A tryptophan on one of the target's helices is the most distinctive residue of this site: a broad, flat, mostly nonpolar surface that rewards close packing and leaves polar groups poorly served. The target is a DinB-like domain-containing protein from Planctomycetia, and the binder is a minibinder of 70 residues. Every structure and outcome here is computed, not measured: a model builds each interface and the binding effect is predicted from it, so whether any design really binds is unknown.

Target sequence: MHTITARQAAIDAVVFSRQLYDVALKGFPADKLATQPPNLPNHALWTIGHLATTYAFFRSVLDGQSTTVPDSYNALFGPGSKPSATPSTYPPLAELIAHLNRTHAELLRVLREMPEADLTKPPAVEFPFSPTRLAAMHMLAWHDGWHQGQLSLTRVALGLPGILSNLNA

Starting design: AKEEIMAKVKAASKPGASDADAKKVVEEYFLLAVGGQLSLDETEEVKKLVMKELGGKHKPWVEYVISMAQ

Co-folded model of the target and the binder:
């Protein structure tokens, strides 16, 4: 048995949190992705783009550079955005998934490659909400879980099977 | 809780208020929102006020913290 580094613990948190979000998204009907239940603040399609823009931003906490996303993503998925019930407002699902995966992978690449000593430094951009770059990664992992929970409630509100069906389907 | 946090947002936006004051208020909003202490309508109302009053001083981190609770 060997010691798990703080870096590896953060990598594991970011990987695992995304896997749990994916469980809530798996098998979500295409015709309901843009359906926002009246008592929830967003819908499934919005969370896909929102996580992509969030991963892009949180890379900058690690090395000062945001991963590039299409210019429209800030208005569609960023701060102050309002989910639209009109699916044609949004890019195709395959494009959203590709950017979600790409921004997540790029964040992990930077986390894996950055100097160990930098991980306990303050964020590389102004982000006083976390005291260190490592702390920000755990906040990011929490954020995936937050939206996974909302997505799970959206499934219930829409009459869809609970997330346990995605584990044993 | 809405009225109290909205008063704090306005106080933190006044000339002479520090960046630390804004950070505390944004953190308090975040905890109220994710802790379920504001209804959806109340959360939206407070969010709009935070964006209006504090976003220009602390972008983009203020905007990202607010959006993380949505």
């Amino acid at each position: 048995m060997h010691t798990i580094t703080a870096r590896q613990a953060a990598i594991d948190a970011v990987v695992f949190s995304r896997q749990l979000y994916d469980v809530a998204l798996k098998g979500f009907p295409a015709d309901k992705l843009a359906t926002q239940p009246p008592n929830l603040p967003n819908h499934a399609l919005w969370t896909i783009g929102h996580l992509a823009t969030t991963y892009a931003f949180f890379r900058s906490v690690l090395d000062g550079q945001s991963t590039t996303v299409p210019d429209s993503y800030n208005a569609l998925f960023g701060p102050g955005s309002k989910p639209s019930a009109t699916p044609s407002t949004y890019p195709p699902l395959a494009e959203l998934i590709a950017h979600l995966n790409r921004t997540h992978a790029e964040l992990l690449r930077v986390l894996r490659e950055m100097p160990e000593a930098d991980l306990t430094k303050p964020p590389a951009v102004e982000f006083p909400f976390s005291p260190t770059r490592l702390a920000a990664m755990h906040m990011l992992a929490w954020h995936d879980g937050w939206h996974q929970g909302q997505l799970s409630l959206t499934r219930v509100a829409l009459g869809l099977p609970g997330i346990l069906s995605n584990l044993n389907a | 809780a809405k009225e109290e946090i909205m008063a704090k947002v306005k106080a933190a936006s006044k000339p002479g208020a520090s960046d630390a004051d804004a950070k505390k208020v944004v953190e308090e909003y975040f905890l109220l929102a994710v802790g379920g202490q504001l209804s959806l309508d109340e959360t939206e109302e407070v969010k709009k006020l935070v964006m209006k009053e504090l976003g220009g001083k602390h972008k983009p981190w203020v905007e990202y913290v607010i959006s993380m609770a949505q």

That tryptophan is Trp142 of the target. In the starting model, Phe30 and Val34 on the binder's helix 2 pack against it, and Val34 also reaches target Trp146. Nearby, binder residues Lys23, Glu27, Trp61 and Val65 line the target loop from Glu126 to Phe129. At the far edges, binder Leu40 meets the loop at Asn39 to Pro41, Glu44 forms a salt bridge with Lys82, and Gln70 ends the chain near Trp46. Each variant below changes the current lead, which at first is the starting design.

## Leucine 40 to histidine

Variant p.Leu40His, scored against the target: a large predicted loss in affinity. Leu40, on helix 3, packs on target Asn39, Leu40 and Pro41. The model gives His40 no reliable placement. A likely reason is polarity, since histidine is a poorer partner than leucine for a largely nonpolar patch. The starting design remains the current lead.

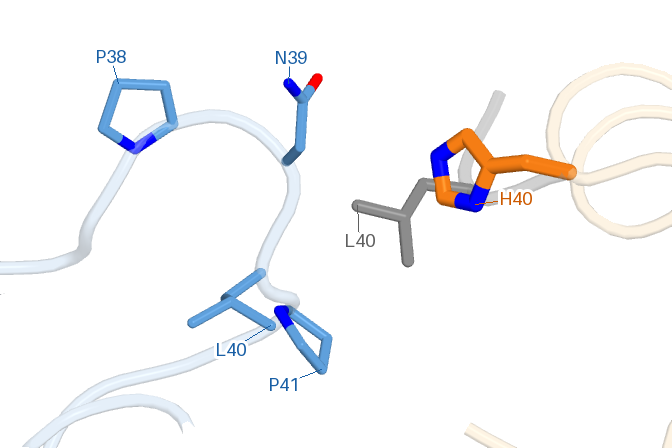
Close-up of p.Leu40His with target residues Pro38, Asn39, Leu40 and Pro41; the old side chain is gray, the new one orange and the target's residues blue. Here and below, any dashes link polar atoms that lie close in one sampled model; a bond that most other predictions lack is treated as absent in the text.

## Valine 65 to glutamine

For the binder carrying p.Val65Gln, the association with the target is predicted to be strongly disfavored relative to the current lead. Val65, on helix 4, packs on target Phe127 and Phe129. Gln65 has no dependable modelled position. Glutamine probably pays a cost for placing a polar amide where two aromatic rings offer it little in return. The lead does not change.

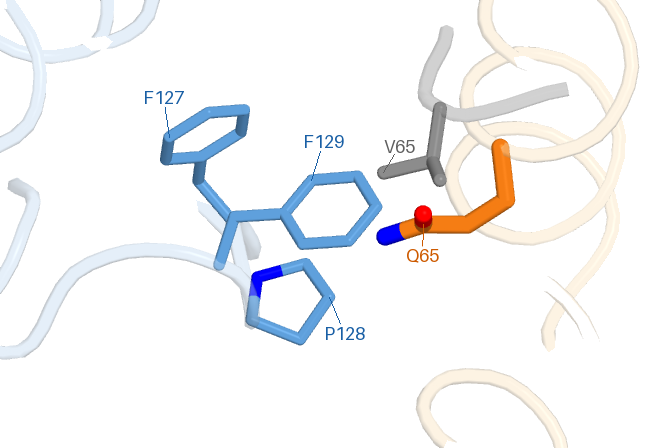
Close-up of p.Val65Gln with target residues Phe127, Pro128 and Phe129.

## Alanine 33 to glycine, tyrosine 64 to glutamate, glutamine 70 to leucine

The p.Ala33Gly/p.Tyr64Glu/p.Gln70Leu variant is dropped; it is predicted to bind the target far worse. Ala33 has no steady target contact, while Tyr64 packs on target Phe57. Gln70 makes backbone hydrogen bonds to Asn42 and Gln150, packs on Trp46, and uses its side chain to hydrogen-bond the backbone of Ser81. None of the three new residues is placed with confidence. Glu64 may suffer from setting a charge against Phe57, but the mutations arrive together, so the loss cannot be assigned to any one of them. The starting design stays in the lead.

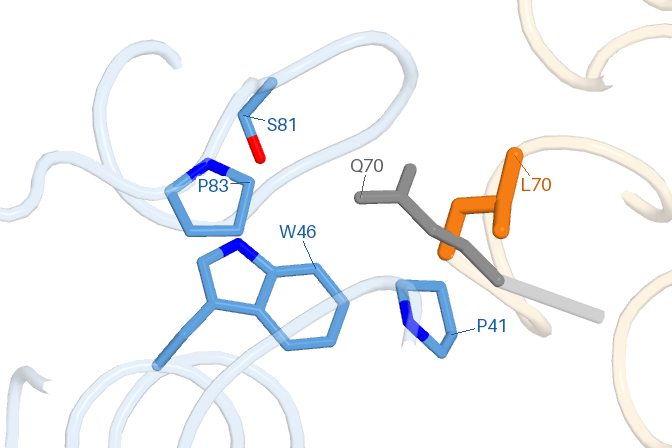
Close-up of p.Gln70Leu with target residues Pro41, Trp46, Ser81 and Pro83.

## Lysine 23 to leucine

Relative to the current lead, p.Lys23Leu is predicted to weaken the association with the target greatly. Lys23, on helix 2, packs on target Pro128, and Leu23 has no trustworthy modelled pose. Leucine should be at ease beside a proline, so the listed contacts do not explain the size of the loss. The lead is unchanged.

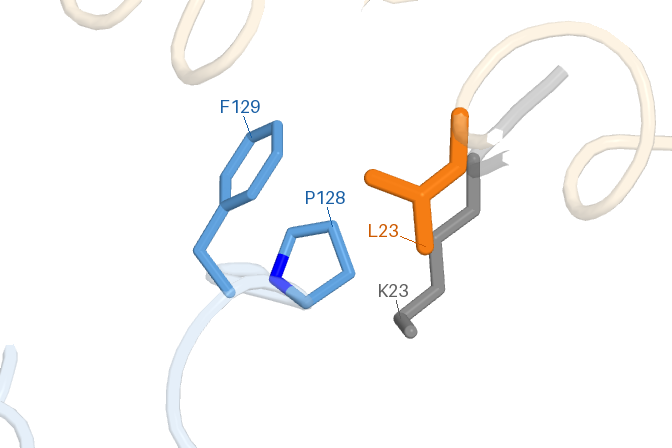
Close-up of p.Lys23Leu with target residues Pro128 and Phe129.

## Methionine 68 to phenylalanine

Engineered into the current lead, the p.Met68Phe mutation is predicted to loosen binding to the target. Met68, on helix 4, packs on target Phe58, Met139 and His143, and its backbone hydrogen-bonds Trp146. The position of Phe68 is uncertain. One plausible reason is shape: a rigid ring replaces a slim, flexible chain in a crowded spot. The starting design is kept.

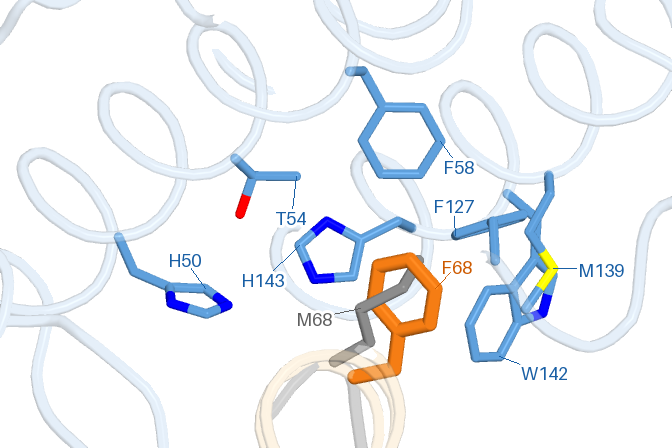
Close-up of p.Met68Phe with target residues His50, Thr54, Phe58, Phe127, Met139, Trp142 and His143.

## Glutamine 70 to glutamate

With p.Gln70Glu applied, binding to the target is presumably maintained, with about the same predicted strength. Glu70 keeps the backbone hydrogen bonds to target Asn42 and Gln150. It loses the packing on Trp46 and the side-chain hydrogen bond to the backbone of Ser81, while binder Tyr64 gains packing on Pro79. The retained backbone bonds may be what holds this end in place. With no gain to bank, the variant is not carried forward.

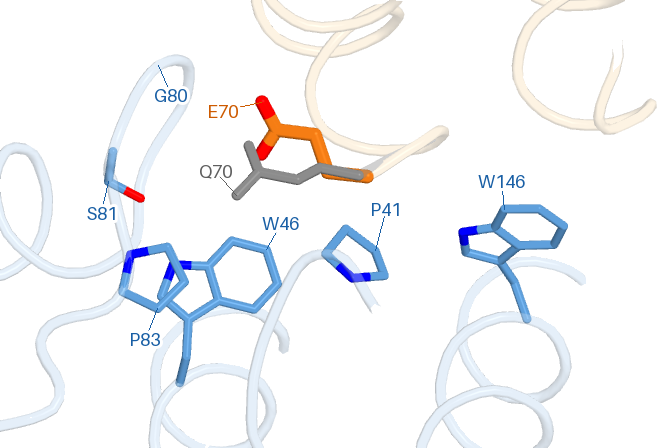
Close-up of p.Gln70Glu with target residues Pro41, Trp46, Gly80, Ser81, Pro83 and Trp146.

## Valine 34 to leucine

Variant p.Val34Leu, scored against the target: a predicted loss in affinity. Val34, on helix 2, packs on target Trp142 and Trp146. Leu34 is just as nonpolar but larger, and the model does not settle on a position for it. The added bulk may not fit between the helix and the two tryptophans. The starting design still leads.

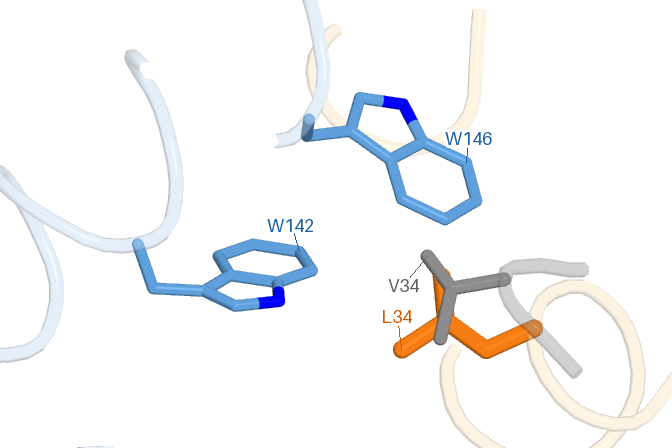
Close-up of p.Val34Leu with target residues Trp142 and Trp146.

## Glutamate 44 to methionine

For the binder carrying p.Glu44Met, the association with the target is predicted to be disfavored relative to the current lead. Glu44, on helix 3, forms a salt bridge with target Lys82. Met44 carries no charge and so cannot form one, which probably accounts for the loss, although its own pose is unclear. The lead stays as it is.

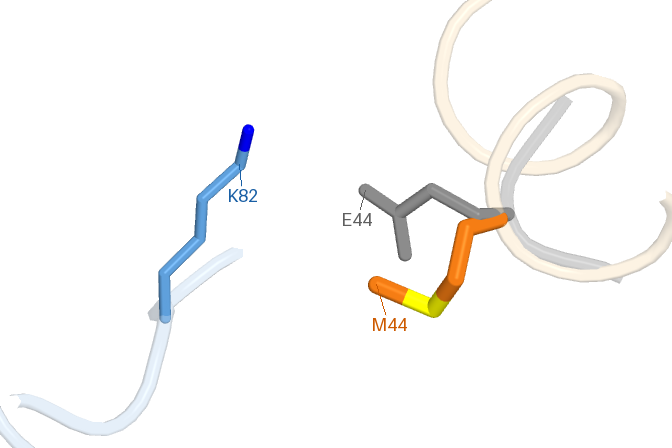
Close-up of p.Glu44Met with target residue Lys82.

## Methionine 68 to histidine

The p.Met68His variant is dropped; it is predicted to bind the target far worse. The original methionine packs on target Phe58, Met139 and His143, with a backbone hydrogen bond to Trp146. His68 has no reliable pose. Like phenylalanine it brings a ring, and it is also more polar than methionine, which may add to the cost. The starting design remains the lead.

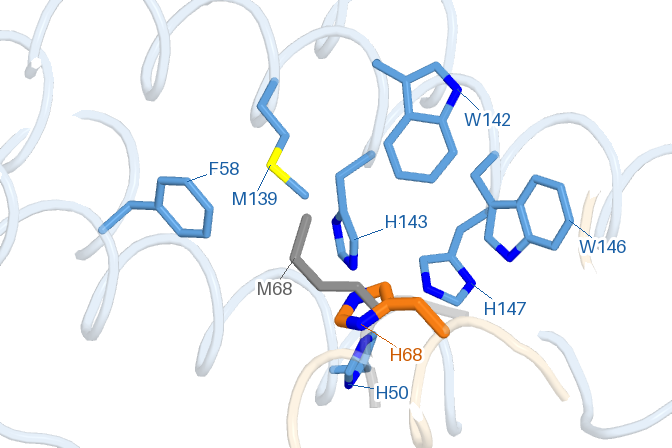
Close-up of p.Met68His with target residues His50, Phe58, Met139, Trp142, His143, Trp146 and His147.

## Leucine 40 to proline

Relative to the current lead, p.Leu40Pro is predicted to weaken the association with the target. Leu40 packs on target Asn39, Leu40 and Pro41, and Pro40 is not placed with confidence. Proline is nonpolar, but it fits poorly within a helix, so the mutation may disturb helix 3 as well as shrink the side chain. The lead does not change.

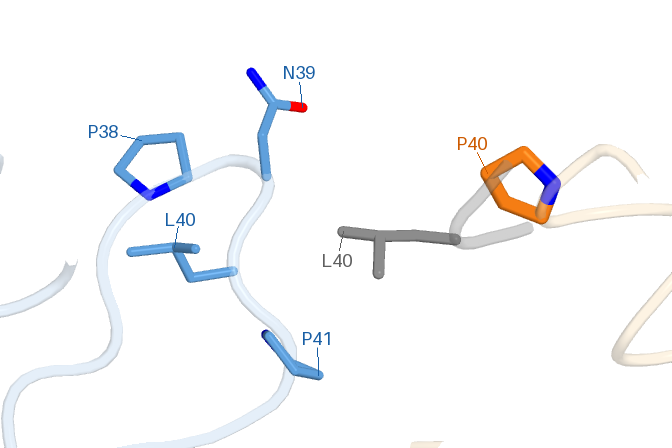
Close-up of p.Leu40Pro with target residues Pro38, Asn39, Leu40 and Pro41.

## Alanine 69 to isoleucine

Engineered into the current lead, the p.Ala69Ile mutation is predicted to tighten binding to the target. Ala69, on helix 4, makes only slight contact with target Trp146 and Gln150. Ile69 packs on Trp142 and Trp146, and its backbone hydrogen-bonds Trp146 and Gln150. Nearby, the Met68 backbone gains hydrogen bonds to His143 and His147, and the Gln70 side chain gains one to the backbone of Pro41. The larger nonpolar side chain probably helps by covering more of the tryptophan surface. This variant becomes the current lead.

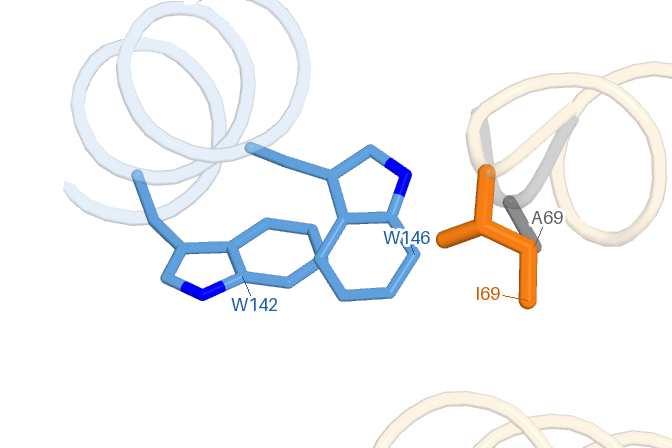
Close-up of p.Ala69Ile with target residues Trp142 and Trp146.

## Valine 26 to aspartate, glutamate 63 to lysine, methionine 68 to tyrosine

With p.Val26Asp/p.Glu63Lys/p.Met68Tyr applied, binding to the target is presumably much reduced. Val26 packs on target Phe129 and Glu63 on Pro79. Met68 packs on Phe58, Met139 and His143, with backbone hydrogen bonds to His143 and His147. No new side chain has a dependable pose. Asp26 would set a charge against an aromatic ring, a likely contributor, but the three effects cannot be separated. The Ile69 design remains the lead.

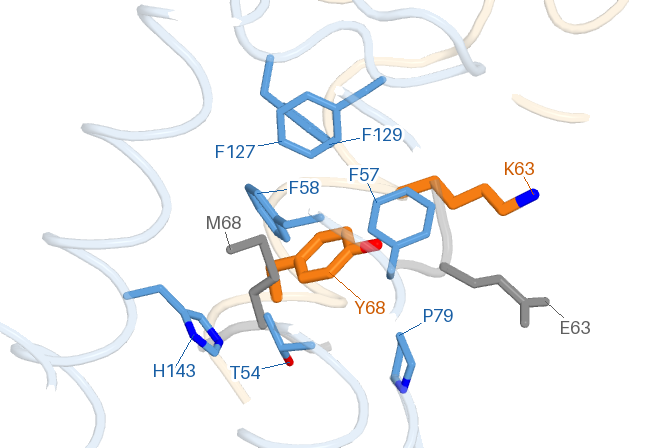
Close-up of p.Met68Tyr and p.Glu63Lys with target residues Thr54, Phe57, Phe58, Pro79, Phe127, Phe129 and His143.

## Glutamate 27 to glutamine, glutamate 63 to aspartate, serine 67 to asparagine

Variant p.Glu27Gln/p.Glu63Asp/p.Ser67Asn, scored against the target: a large predicted gain in affinity. Gln27 still packs on target Phe129, and Asp63 still packs on Pro79. The clearest change is at 67, on helix 4. Ser67 only packs on Pro79, whereas the Asn67 side chain hydrogen-bonds His50 and the backbone of Phe77, and packs on Gly78 and Pro79. Elsewhere, the Lys23 side chain gains a hydrogen bond to the backbone of Pro128. Asparagine's longer, polar side chain may explain the new bonds, but this variant alone does not show how the gain is shared. It becomes the current lead.

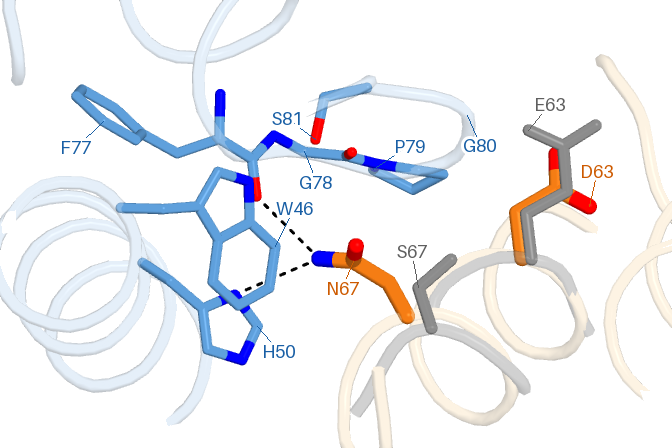
Close-up of p.Ser67Asn and p.Glu63Asp with target residues Trp46, His50, Phe77, Gly78, Pro79, Gly80 and Ser81.

## Valine 34 to alanine, asparagine 67 to serine, isoleucine 69 to phenylalanine

For the binder carrying p.Val34Ala/p.Asn67Ser/p.Ile69Phe, the association with the target is predicted to be strongly disfavored relative to the current lead. Val34 and Ile69 both pack on target Trp142 and Trp146, while Asn67 holds its hydrogen bonds to His50 and Phe77. None of the replacements is confidently placed. Ala34 offers less surface to the tryptophans, which may contribute, but the loss belongs to the trio as a whole. The lead is retained.

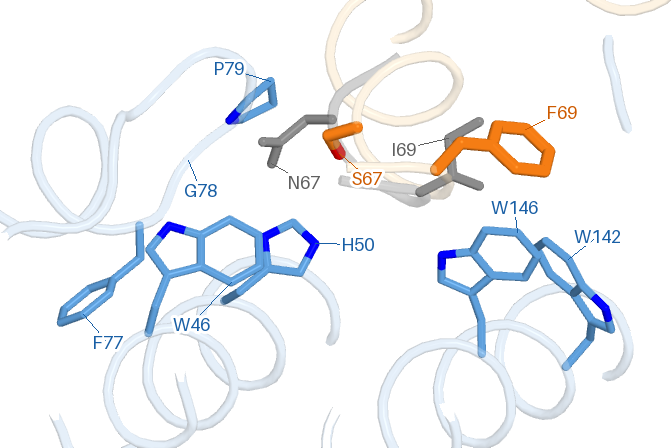
Close-up of p.Asn67Ser and p.Ile69Phe with target residues Trp46, His50, Phe77, Gly78, Pro79, Trp142 and Trp146.

## Tryptophan 61 to tyrosine

The p.Trp61Tyr variant is dropped; it is predicted to bind the target worse. Trp61, on helix 4, packs on target Glu126, Phe127, Pro128 and Phe129, whereas Tyr61 packs on Pro128 alone. Binder Pro60 picks up Glu126 and Tyr64 picks up Phe127 and Pro128, but Lys23 loses its contacts with Pro128 and Val26 loses Phe129. Tyrosine's smaller ring probably covers too little of this loop. The lead stands.

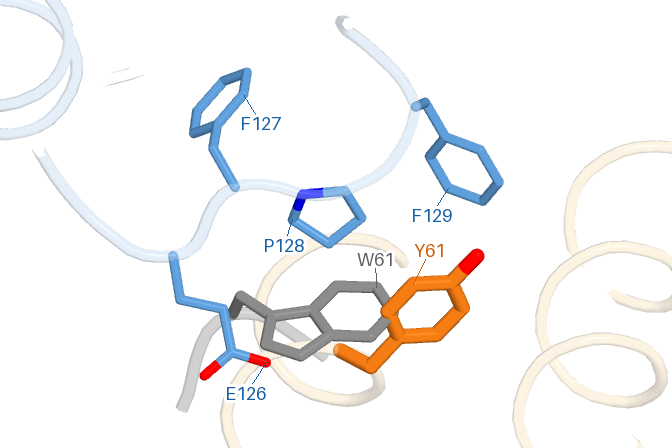
Close-up of p.Trp61Tyr with target residues Glu126, Phe127, Pro128 and Phe129.

## Asparagine 67 to serine

Relative to the current lead, p.Asn67Ser is predicted to weaken the association with the target greatly. Ser67 keeps packing on target Pro79 but loses the hydrogen bonds to His50 and the backbone of Phe77, along with the contact with Gly78. Binder Val26 and Trp61 also lose packing on Phe129. Serine's shorter side chain likely cannot replace those bonds. Tested alone, this change indicates that Asn67 matters greatly to the lead, which is kept.

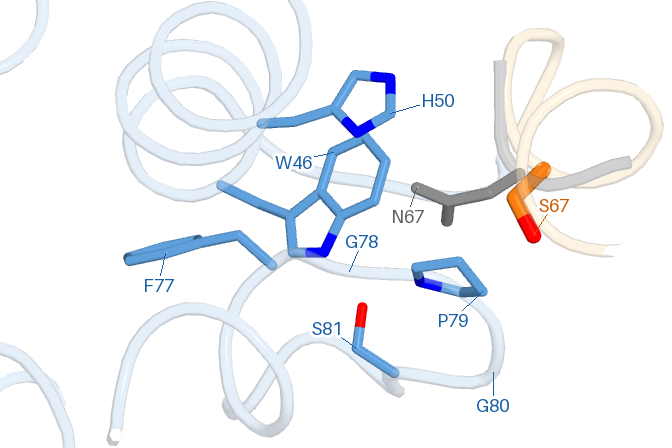
Close-up of p.Asn67Ser with target residues Trp46, His50, Phe77, Gly78, Pro79, Gly80 and Ser81.

## Glutamine 70 to leucine

Engineered into the current lead, the p.Gln70Leu mutation is predicted to loosen binding to the target greatly. Gln70 combines backbone hydrogen bonds to Asn42 and Gln150 with packing on Trp46 and a side-chain hydrogen bond to the backbone of Ser81. Leu70 has no certain pose. Its nonpolar side chain probably suits this polar edge badly, whereas glutamate, which is polar, is tolerated in the starting design. The lead is unchanged.

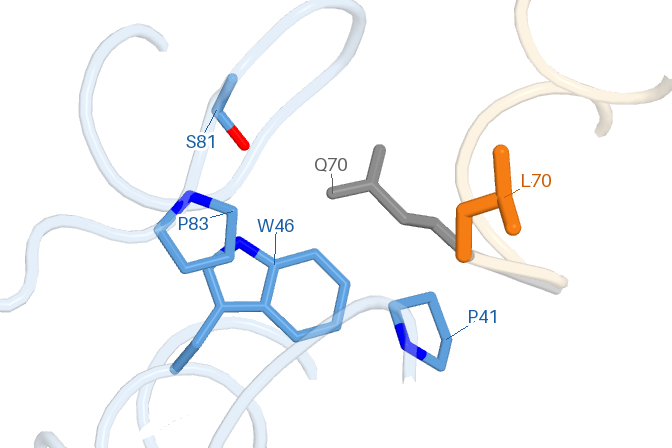
Close-up of p.Gln70Leu with target residues Pro41, Trp46, Ser81 and Pro83.

## Phenylalanine 30 to arginine, leucine 40 to proline, aspartate 63 to phenylalanine

With p.Phe30Arg/p.Leu40Pro/p.Asp63Phe applied, binding to the target is presumably much reduced. Phe30 packs on target Phe129 and Trp142, Leu40 on Asn39, Leu40 and Pro41, and Asp63 on Pro79. The model places none of the new residues reliably. Arg30 would bring a charge to an aromatic pocket, a plausible part of the loss, though the shares remain unknown. This variant is not carried forward.

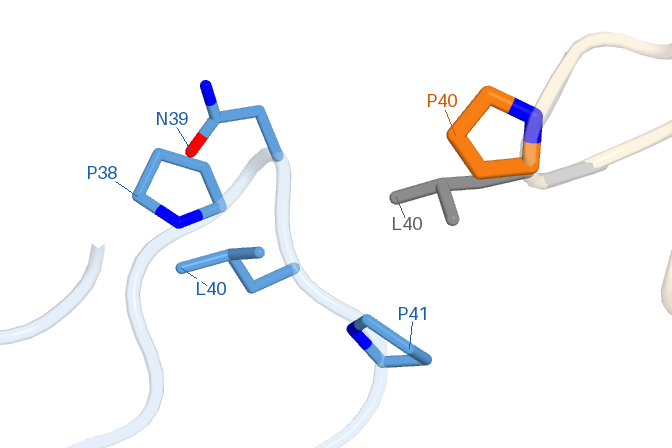
Close-up of p.Leu40Pro, with the variant laid onto the earlier design's pose, and target residues Pro38, Asn39, Leu40 and Pro41.

The overall best is therefore the design carrying p.Glu27Gln/p.Glu63Asp/p.Ser67Asn/p.Ala69Ile, predicted to bind far better than the start.

Final design: AKEEIMAKVKAASKPGASDADAKKVVQEYFLLAVGGQLSLDETEEVKKLVMKELGGKHKPWVDYVINMIQ

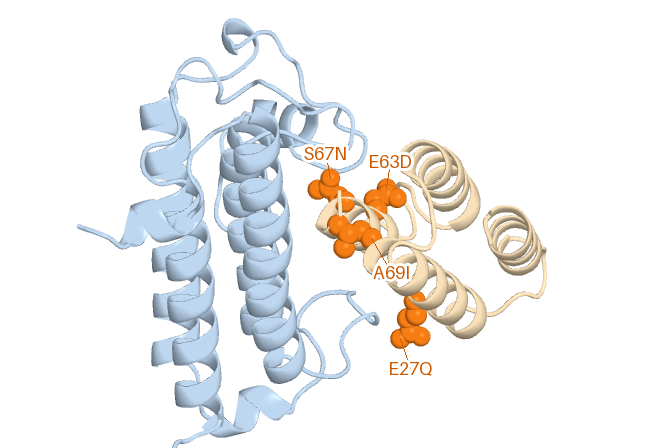
The whole final complex, with the target pale blue, the binder pale orange and the side chains that differ from the start shown as orange spheres.

## What this target wants from a binder

The predictions favor a nonpolar face against target Trp142 and Trp146. Position 69 gains from isoleucine over alanine, and position 34 favors valine over the larger leucine. Phenylalanine at 69 and alanine at 34 appear only in a losing combination, so their own effects stay open. Phe30 belongs to the same face, but its replacement by arginine is likewise tested only in company.

Around the loop from Glu126 to Phe129, the predictions favor a nonpolar Val65 over glutamine and a broad Trp61 over tyrosine. Lys23 is also worth keeping, though its contacts explain this only in part. Leu40 is preferred to histidine or proline against Asn39 to Pro41. Met68 is preferred to phenylalanine or histidine, and a flexible, nonpolar chain looks safest there.

Polar groups pay where they find partners. Asn67, with its bonds to His50 and Phe77, is the best-supported example. Position 70 accepts glutamine or glutamate but not leucine. Glu44 is favored over methionine in the starting design, where it pairs with Lys82, though that salt bridge is not among the contacts of the final model. Lys48 of the binder lies near Lys82 there, a like-charge pairing that remains untested. The individual value of Gln27 and Asp63 is also unresolved.

What to avoid, then, is a polar side chain facing the phenylalanines, extra bulk at position 34, a ring at position 68, and a purely nonpolar side chain at position 70.